# Reshaping a nanobody against a MarR family regulator

The target is a MarR family winged helix-turn-helix transcriptional regulator from the Rhizobium/Agrobacterium group, possibly one domain of the full protein.

Target sequence: MRIRHLYQLDQESLQAILVPFGIGVGDIDVLTHLAQRPETRPLRPSDLASLCMVTTGAITGRLTKLEERSYLTRVPHPSDKRTIYVEITESGRELLNRTRAEVARASHLLLGIRALDNAERQNLVKTLTKLISVLPS

The binder is a 116-residue nanobody, numbered sequentially rather than by an antibody scheme.

Starting sequence: EVQLVESGGGQVETGGSLRLSCQASGSTSSISITAWFRQRPGKEREFVATILSSSDFTTYGSSVKGRFTISRDNAKSTVYLQMNSLKPEDTAVYYCYALYGPSKSWGQGTQVTVSS

The two are predicted to dock like this:
Amino acid sequence: MRIRHLYQLDQESLQAILVPFGIGVGDIDVLTHLAQRPETRPLRPSDLASLCMVTTGAITGRLTKLEERSYLTRVPHPSDKRTIYVEITESGRELLNRTRAEVARASHLLLGIRALDNAERQNLVKTLTKLISVLPS
Amino acid sequence: EVQLVESGGGQVETGGSLRLSCQASGSTSSISITAWFRQRPGKEREFVATILSSSDFTTYGSSVKGRFTISRDNAKSTVYLQMNSLKPEDTAVYYCYALYGPSKSWGQGTQVTVSS
């Protein structure tokens, strides 16, 4: 099926772009959620597991690797030291920004879309939007 | 198309230093990222360090952070890996990698051997 094939090509392209950063798509997902949260709403590892839709074991592995690379820190809650929050660092924000720039420059899917003419792009958007609207959420 | 040639490998004692070079040729202005990977005996290729062509952004694998430094000389189309405080665990074939547009290139590799 052509849609499944496009998804697989895009995932392979994204992973290939991330290879020289030494991280995977799941790592970027964690950093994205941390960067998007308001400062007044800190995230626990369990919140990240829910947001990323992965097990608590998988999220713990990602957090450990990202912390070793200084892209995030785990800090205890000031008044409940058994509660641990996760915070993105300035290095983590910079990594996220640089990877987003490389995706924009080098994604095979985005480059392929630019090869379509305007009518083709408009028709693609229209058709995909219709498909999404009739599928259950 | 981009070709990459690594040099600077060799033998060194524990605690010593080496500097690797990766010289790029061909469409070098299209390179956005240059990186170093290594393959230790019996292991899969692993990430070492990365530098962007258009900024001073760098990032390192956790096992080399603080000991290795990646840098570039754009006039020579060359990226360097300064390896200090070398350990026997750093023994590997070191590969240069370049990303340019949707394409990638690997070098042939250079051997680094750290004796105890």

The mostly helical site spans the target's A16 to G22, E68 to Y71, and parts of E94 to L111. Every structure and binding outcome here comes from computation, not experiment. Each mutant is built on and compared with the best design so far, the incumbent.

## S to Y at position 32

With S to Y at position 32, the predicted grip on the target loosens sharply. This CDR1 serine hydrogen bonds to the target's E102, whereas the mutant cannot be placed reliably. Tyrosine keeps a hydroxyl, but probably holds it too far out to make the same bond.

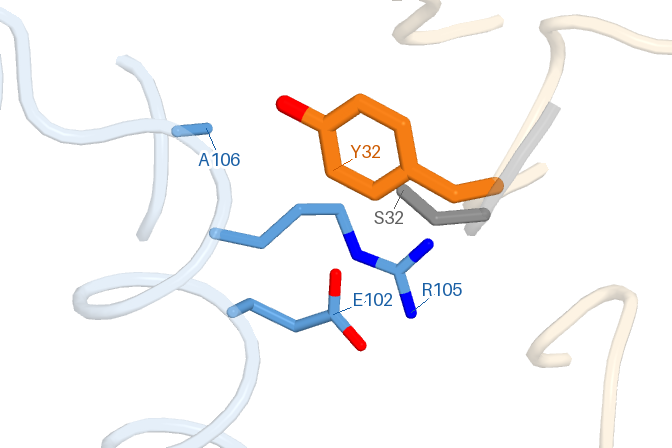
S to Y at position 32 near the target's E102, R105 and A106, with the old side chain gray, the new one orange and target residues blue. Each close-up shows one of several predicted models, with close polar atoms joined by dashes; only those that persist from model to model count as bonds in the text.

## S to F at position 32

Swapping S to F at position 32 compromises predicted affinity. Phenylalanine cannot donate a hydrogen bond to the target's E102, and the pose is again uncertain. Both rings fare worse than serine, suggesting that a small polar residue suits this spot.

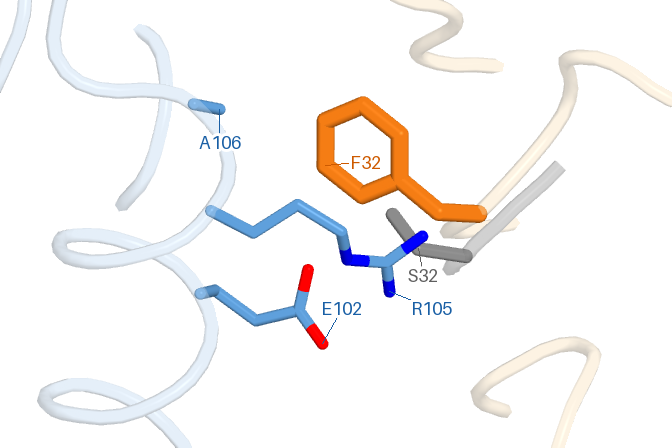
S to F at position 32, beside the target's E102, R105 and A106.

## I to V at position 33

My read on I to V at position 33 is a predicted gain in affinity. Both side chains pack from CDR1 against the target's P20, F21 and E102, so the contacts do not explain the difference. Valine, one carbon smaller, may simply fit more comfortably. This mutant becomes the incumbent.

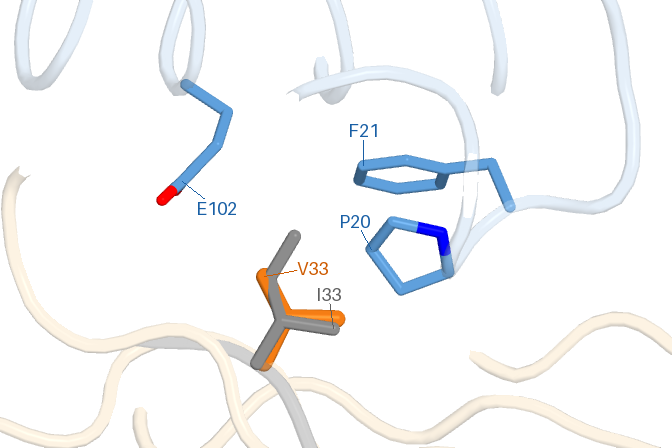
I to V at position 33, with the target's P20, F21 and E102.

## Y to V at position 97

When Y to V at position 97 enters the incumbent, predicted binding declines steeply. The CDR3 tyrosine lies against the target's V19 and P20; with valine, no dependable pose emerges. The shorter side chain probably cannot cover that hydrophobic surface.

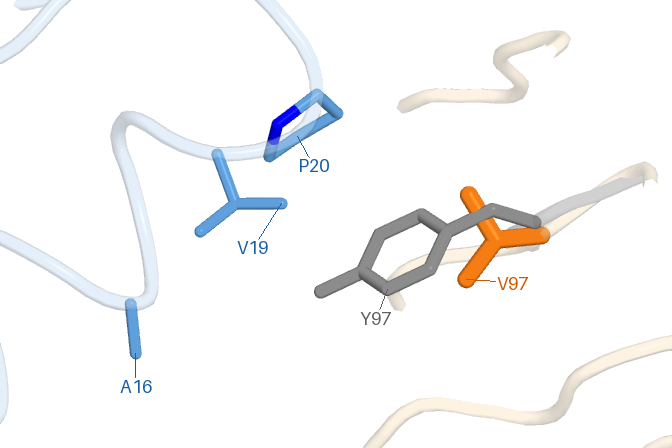
Y to V at position 97, overlaid on the earlier pose near the target's A16, V19 and P20.

## T to P at position 59 and Y to W at position 97

Under T to P at position 59 plus Y to W at position 97, modelled binding is severely impaired. In the incumbent, CDR2's T59 hydrogen bonds to the target's R69 and Y71, while Y97 covers V19 and P20. The mutant's placement is unresolved. Proline removes a hydroxyl and constrains the backbone, and tryptophan adds bulk, but either swap could be responsible.

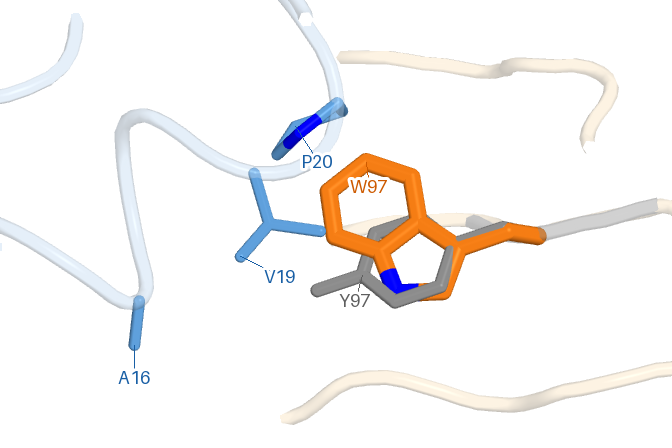
Y to W at position 97, overlaid on the earlier pose near the target's A16, V19 and P20.

## V to K at position 33 and T to V at position 50

Combining V to K at position 33 with T to V at position 50 greatly loosens the predicted grip, leaving no trustworthy pose. Lysine brings charge to a position that touches the target's nonpolar P20 and F21, although E102 is also nearby. Valine lacks the hydroxyl with which CDR2's T50 can bond to the backbone of P20. The two effects cannot be separated.

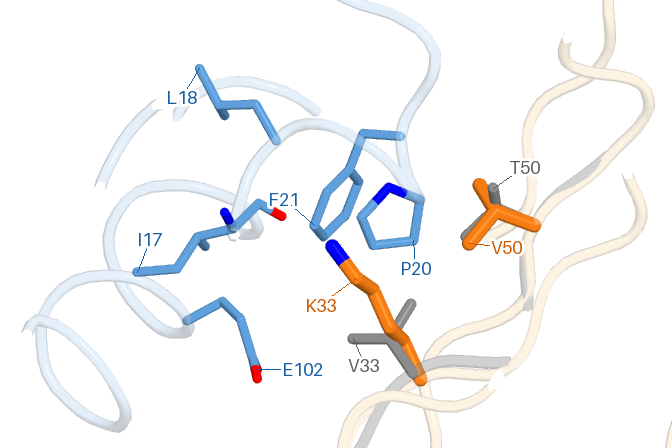
V to K at position 33 and T to V at position 50, overlaid on the earlier pose with the target's I17, L18, P20, F21 and E102.

## P to N at position 102

The swap of P to N at position 102 badly compromises predicted affinity. The binder's CDR3 proline rests on the target's H108, while the asparagine mutant finds no convincing placement. Proline may supply both a packing surface and the stiffness that shapes this loop.

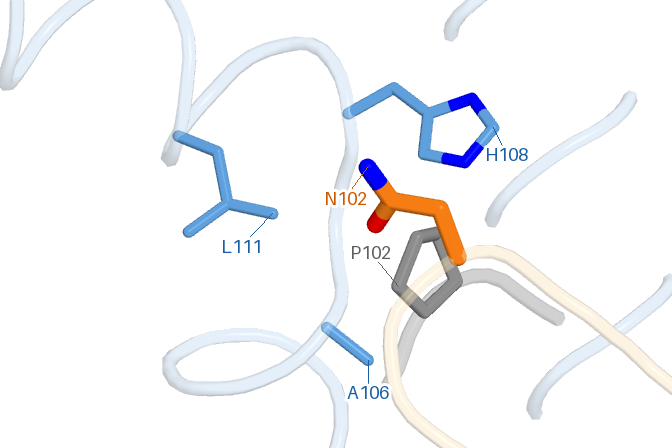
P to N at position 102, near the target's A106, H108 and L111.

## T to L at position 50

For T to L at position 50, the prediction is a large loss in affinity. Threonine both packs against the target's P20 and hydrogen bonds to its backbone. Leucine is bulkier and has no side-chain donor, which may explain why its pose stays uncertain.

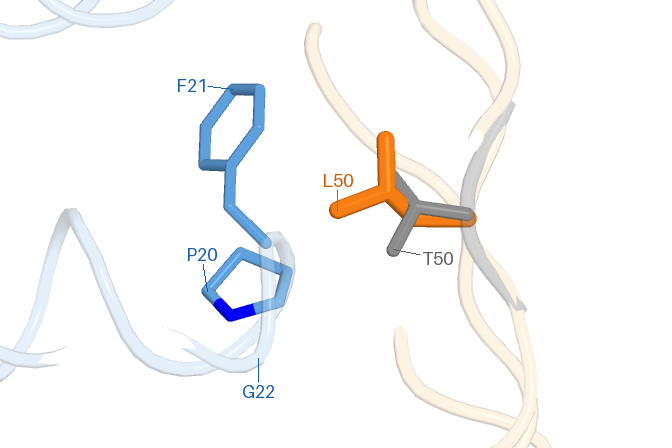
T to L at position 50, overlaid on the earlier pose by the target's P20, F21 and G22.

## F to W at position 57

When F to W at position 57 is introduced, predicted binding improves. This CDR2 residue meets the target's F21, E94, L95 and R98 both before and after. The larger ring plausibly covers more of the same patch, including the aliphatic stems of the charged residues. The new incumbent carries V33 and W57.

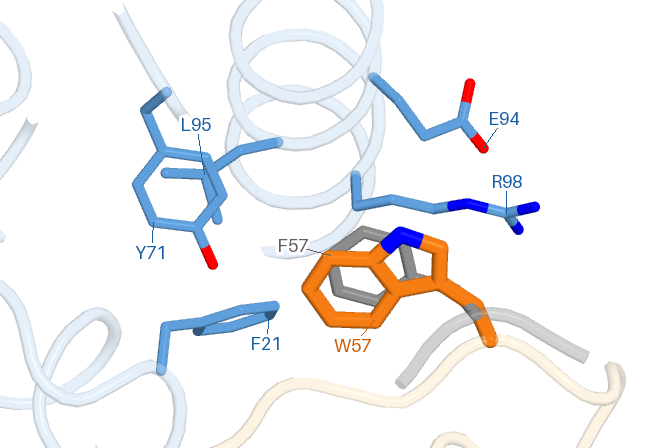
F to W at position 57, among the target's F21, Y71, E94, L95 and R98.

## L to E at position 52 and L to I at position 99

Predicted binding under L to E at position 52 and L to I at position 99 is heavily impaired. CDR2's L52 contacts the target's F21 and R98, and CDR3's L99 contacts I17, P20 and E102; the mutant has no reliable pose. Glutamate might pair with R98 but puts charge beside F21, while isoleucine branches closer to the backbone. Neither swap can be blamed alone.

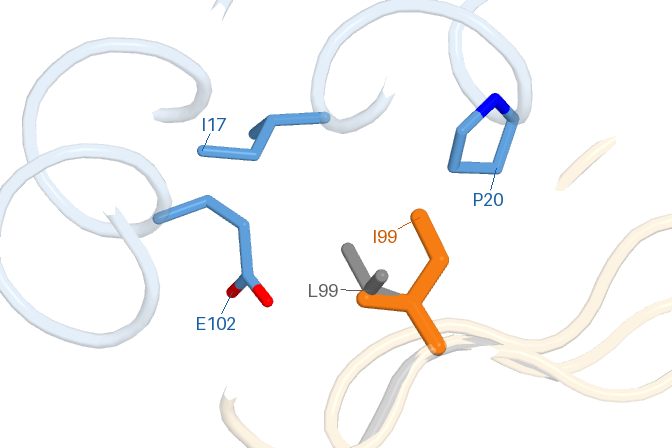
L to I at position 99, overlaid on the earlier pose with the target's I17, P20 and E102.

## A to V at position 35

With A to V at position 35, the modelled grip loosens markedly. The CDR1 alanine sits against the target's P20, and the valine mutant cannot be positioned with confidence. There is probably no room for two extra methyl groups.

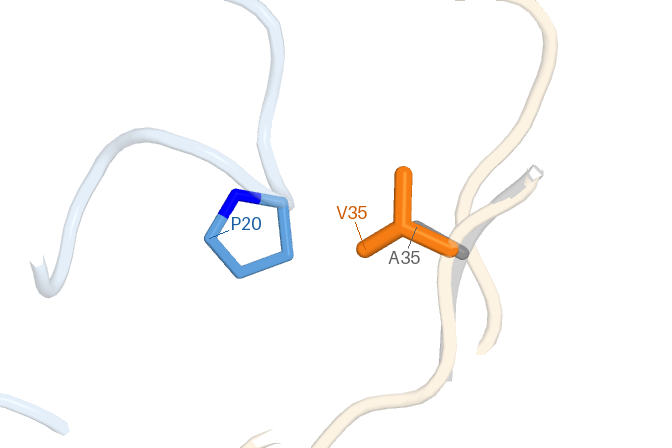
A to V at position 35, overlaid on the earlier pose beside the target's P20.

## S to D at position 30

Swapping S to D at position 30 leaves predicted affinity about the same. Either residue in CDR1 only grazes the target's R105, apparently too distantly for the added charge to matter. The incumbent keeps serine.

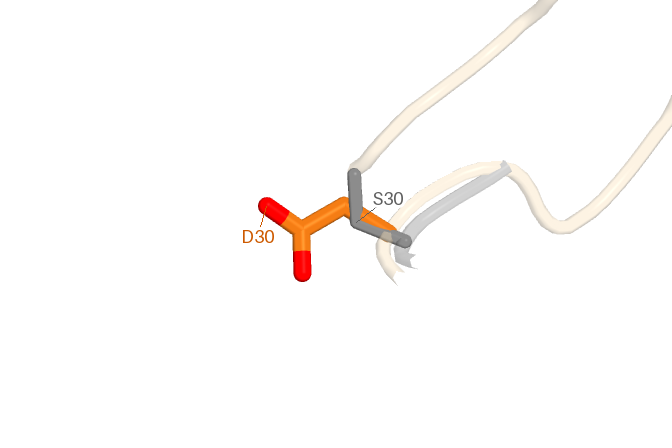
S to D at position 30, with no target residue close enough to draw.

## L to W at position 52

My read on L to W at position 52 is a large predicted loss. Tryptophan keeps leucine's contacts with the target's F21 and R98 and adds A101 and E102, while the binder's S55 gains a hydrogen bond to R98. However, the binder's V33 loses contact with F21. The ring may disturb neighbouring packing, a reminder that more contacts need not mean a better fit.

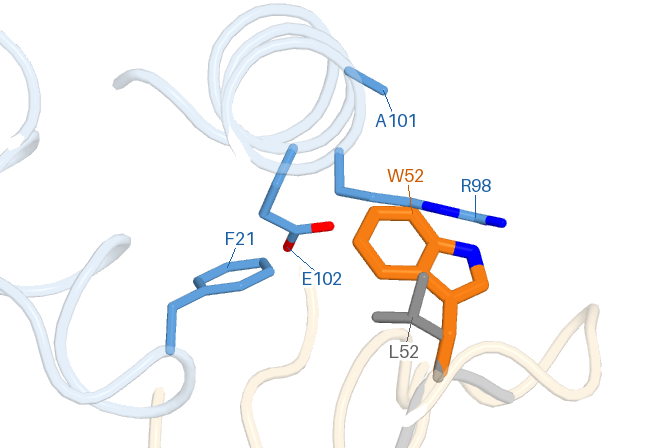
L to W at position 52, with the target's F21, R98, A101 and E102.

## T to Y at position 59

When T to Y at position 59 enters the incumbent, computed binding falls a long way. Threonine hydrogen bonds to the target's R69 and Y71, whereas tyrosine leaves the pose in doubt. A compact hydroxyl-bearing side chain seems to suit these partners better.

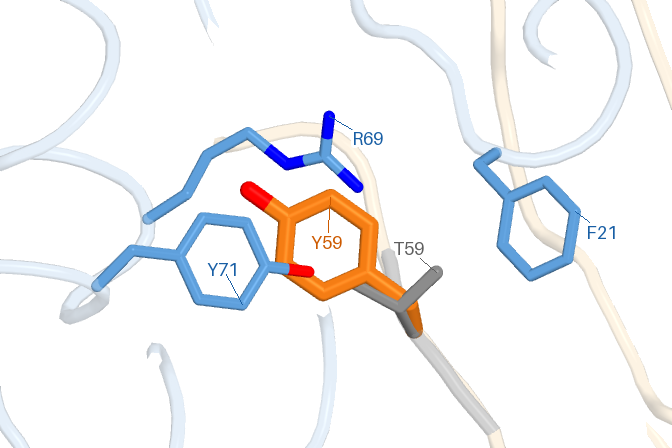
T to Y at position 59, overlaid on the earlier pose near the target's F21, R69 and Y71.

## T to N at position 50 and K to Y at position 104

Under T to N at position 50 and K to Y at position 104, predicted binding is improved. Asparagine preserves the packing and backbone hydrogen bond at the target's P20, consistent with a need for a polar donor here. In CDR3, lysine had no stable contact, but tyrosine reaches the target's A16.

The binder's W106 also gains contact with the target's V19, while its F37 and F47 let go of P20 and its L52 leaves F21. Neither swap can be credited alone, and both carry forward.

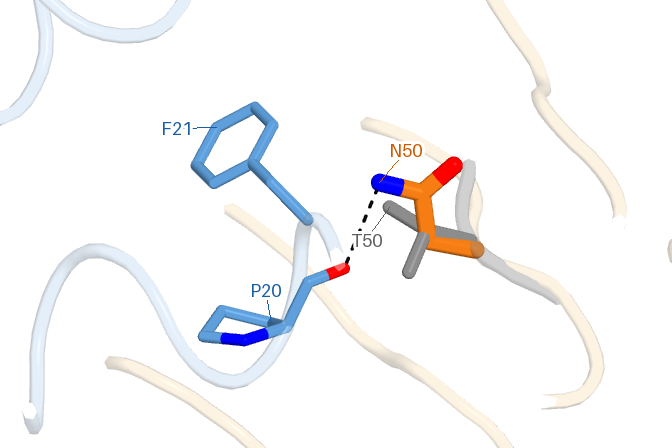
T to N at position 50, beside the target's P20 and F21.

## What the target wants

The best design carries V33, N50, W57 and Y104. It has a confidently modelled interface and is predicted to bind far better than the start.

Final sequence: EVQLVESGGGQVETGGSLRLSCQASGSTSSISVTAWFRQRPGKEREFVANILSSSDWTTYGSSVKGRFTISRDNAKSTVYLQMNSLKPEDTAVYYCYALYGPSYSWGQGTQVTVSS

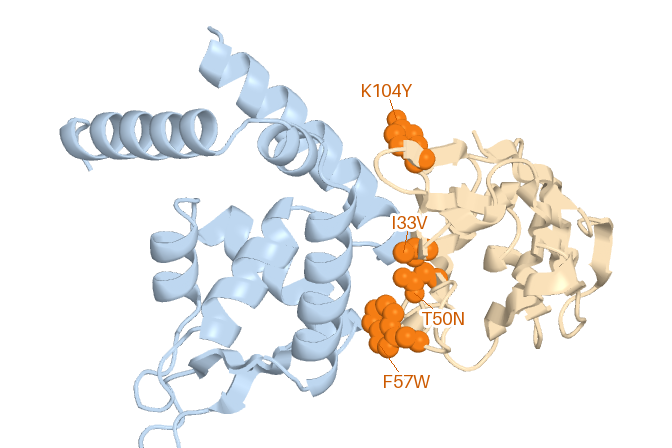
The final complex, with the target pale blue, the binder pale orange and changed side chains as orange spheres.

The predictions favor close packing around the target's V19, P20 and F21: compact binder residues at 33 and 35, leucine at 52 and 99, tyrosine at 97 and a broad aromatic ring at 57. Proline at 102 covers the target's H108 and L111, and tyrosine at 104 may usefully extend the interface to A16.

They also favor modestly sized hydrogen bonders at binder positions 32, 50 and 59, facing the target's E102, P20 backbone and R69 respectively. They argue against rings at 32 and 59, extra bulk at 35 and 52, a purely hydrophobic side chain at 50, shrinking 97 and replacing the proline at 102. Charge at 33 or 52 is suspect too, though tested only alongside other swaps.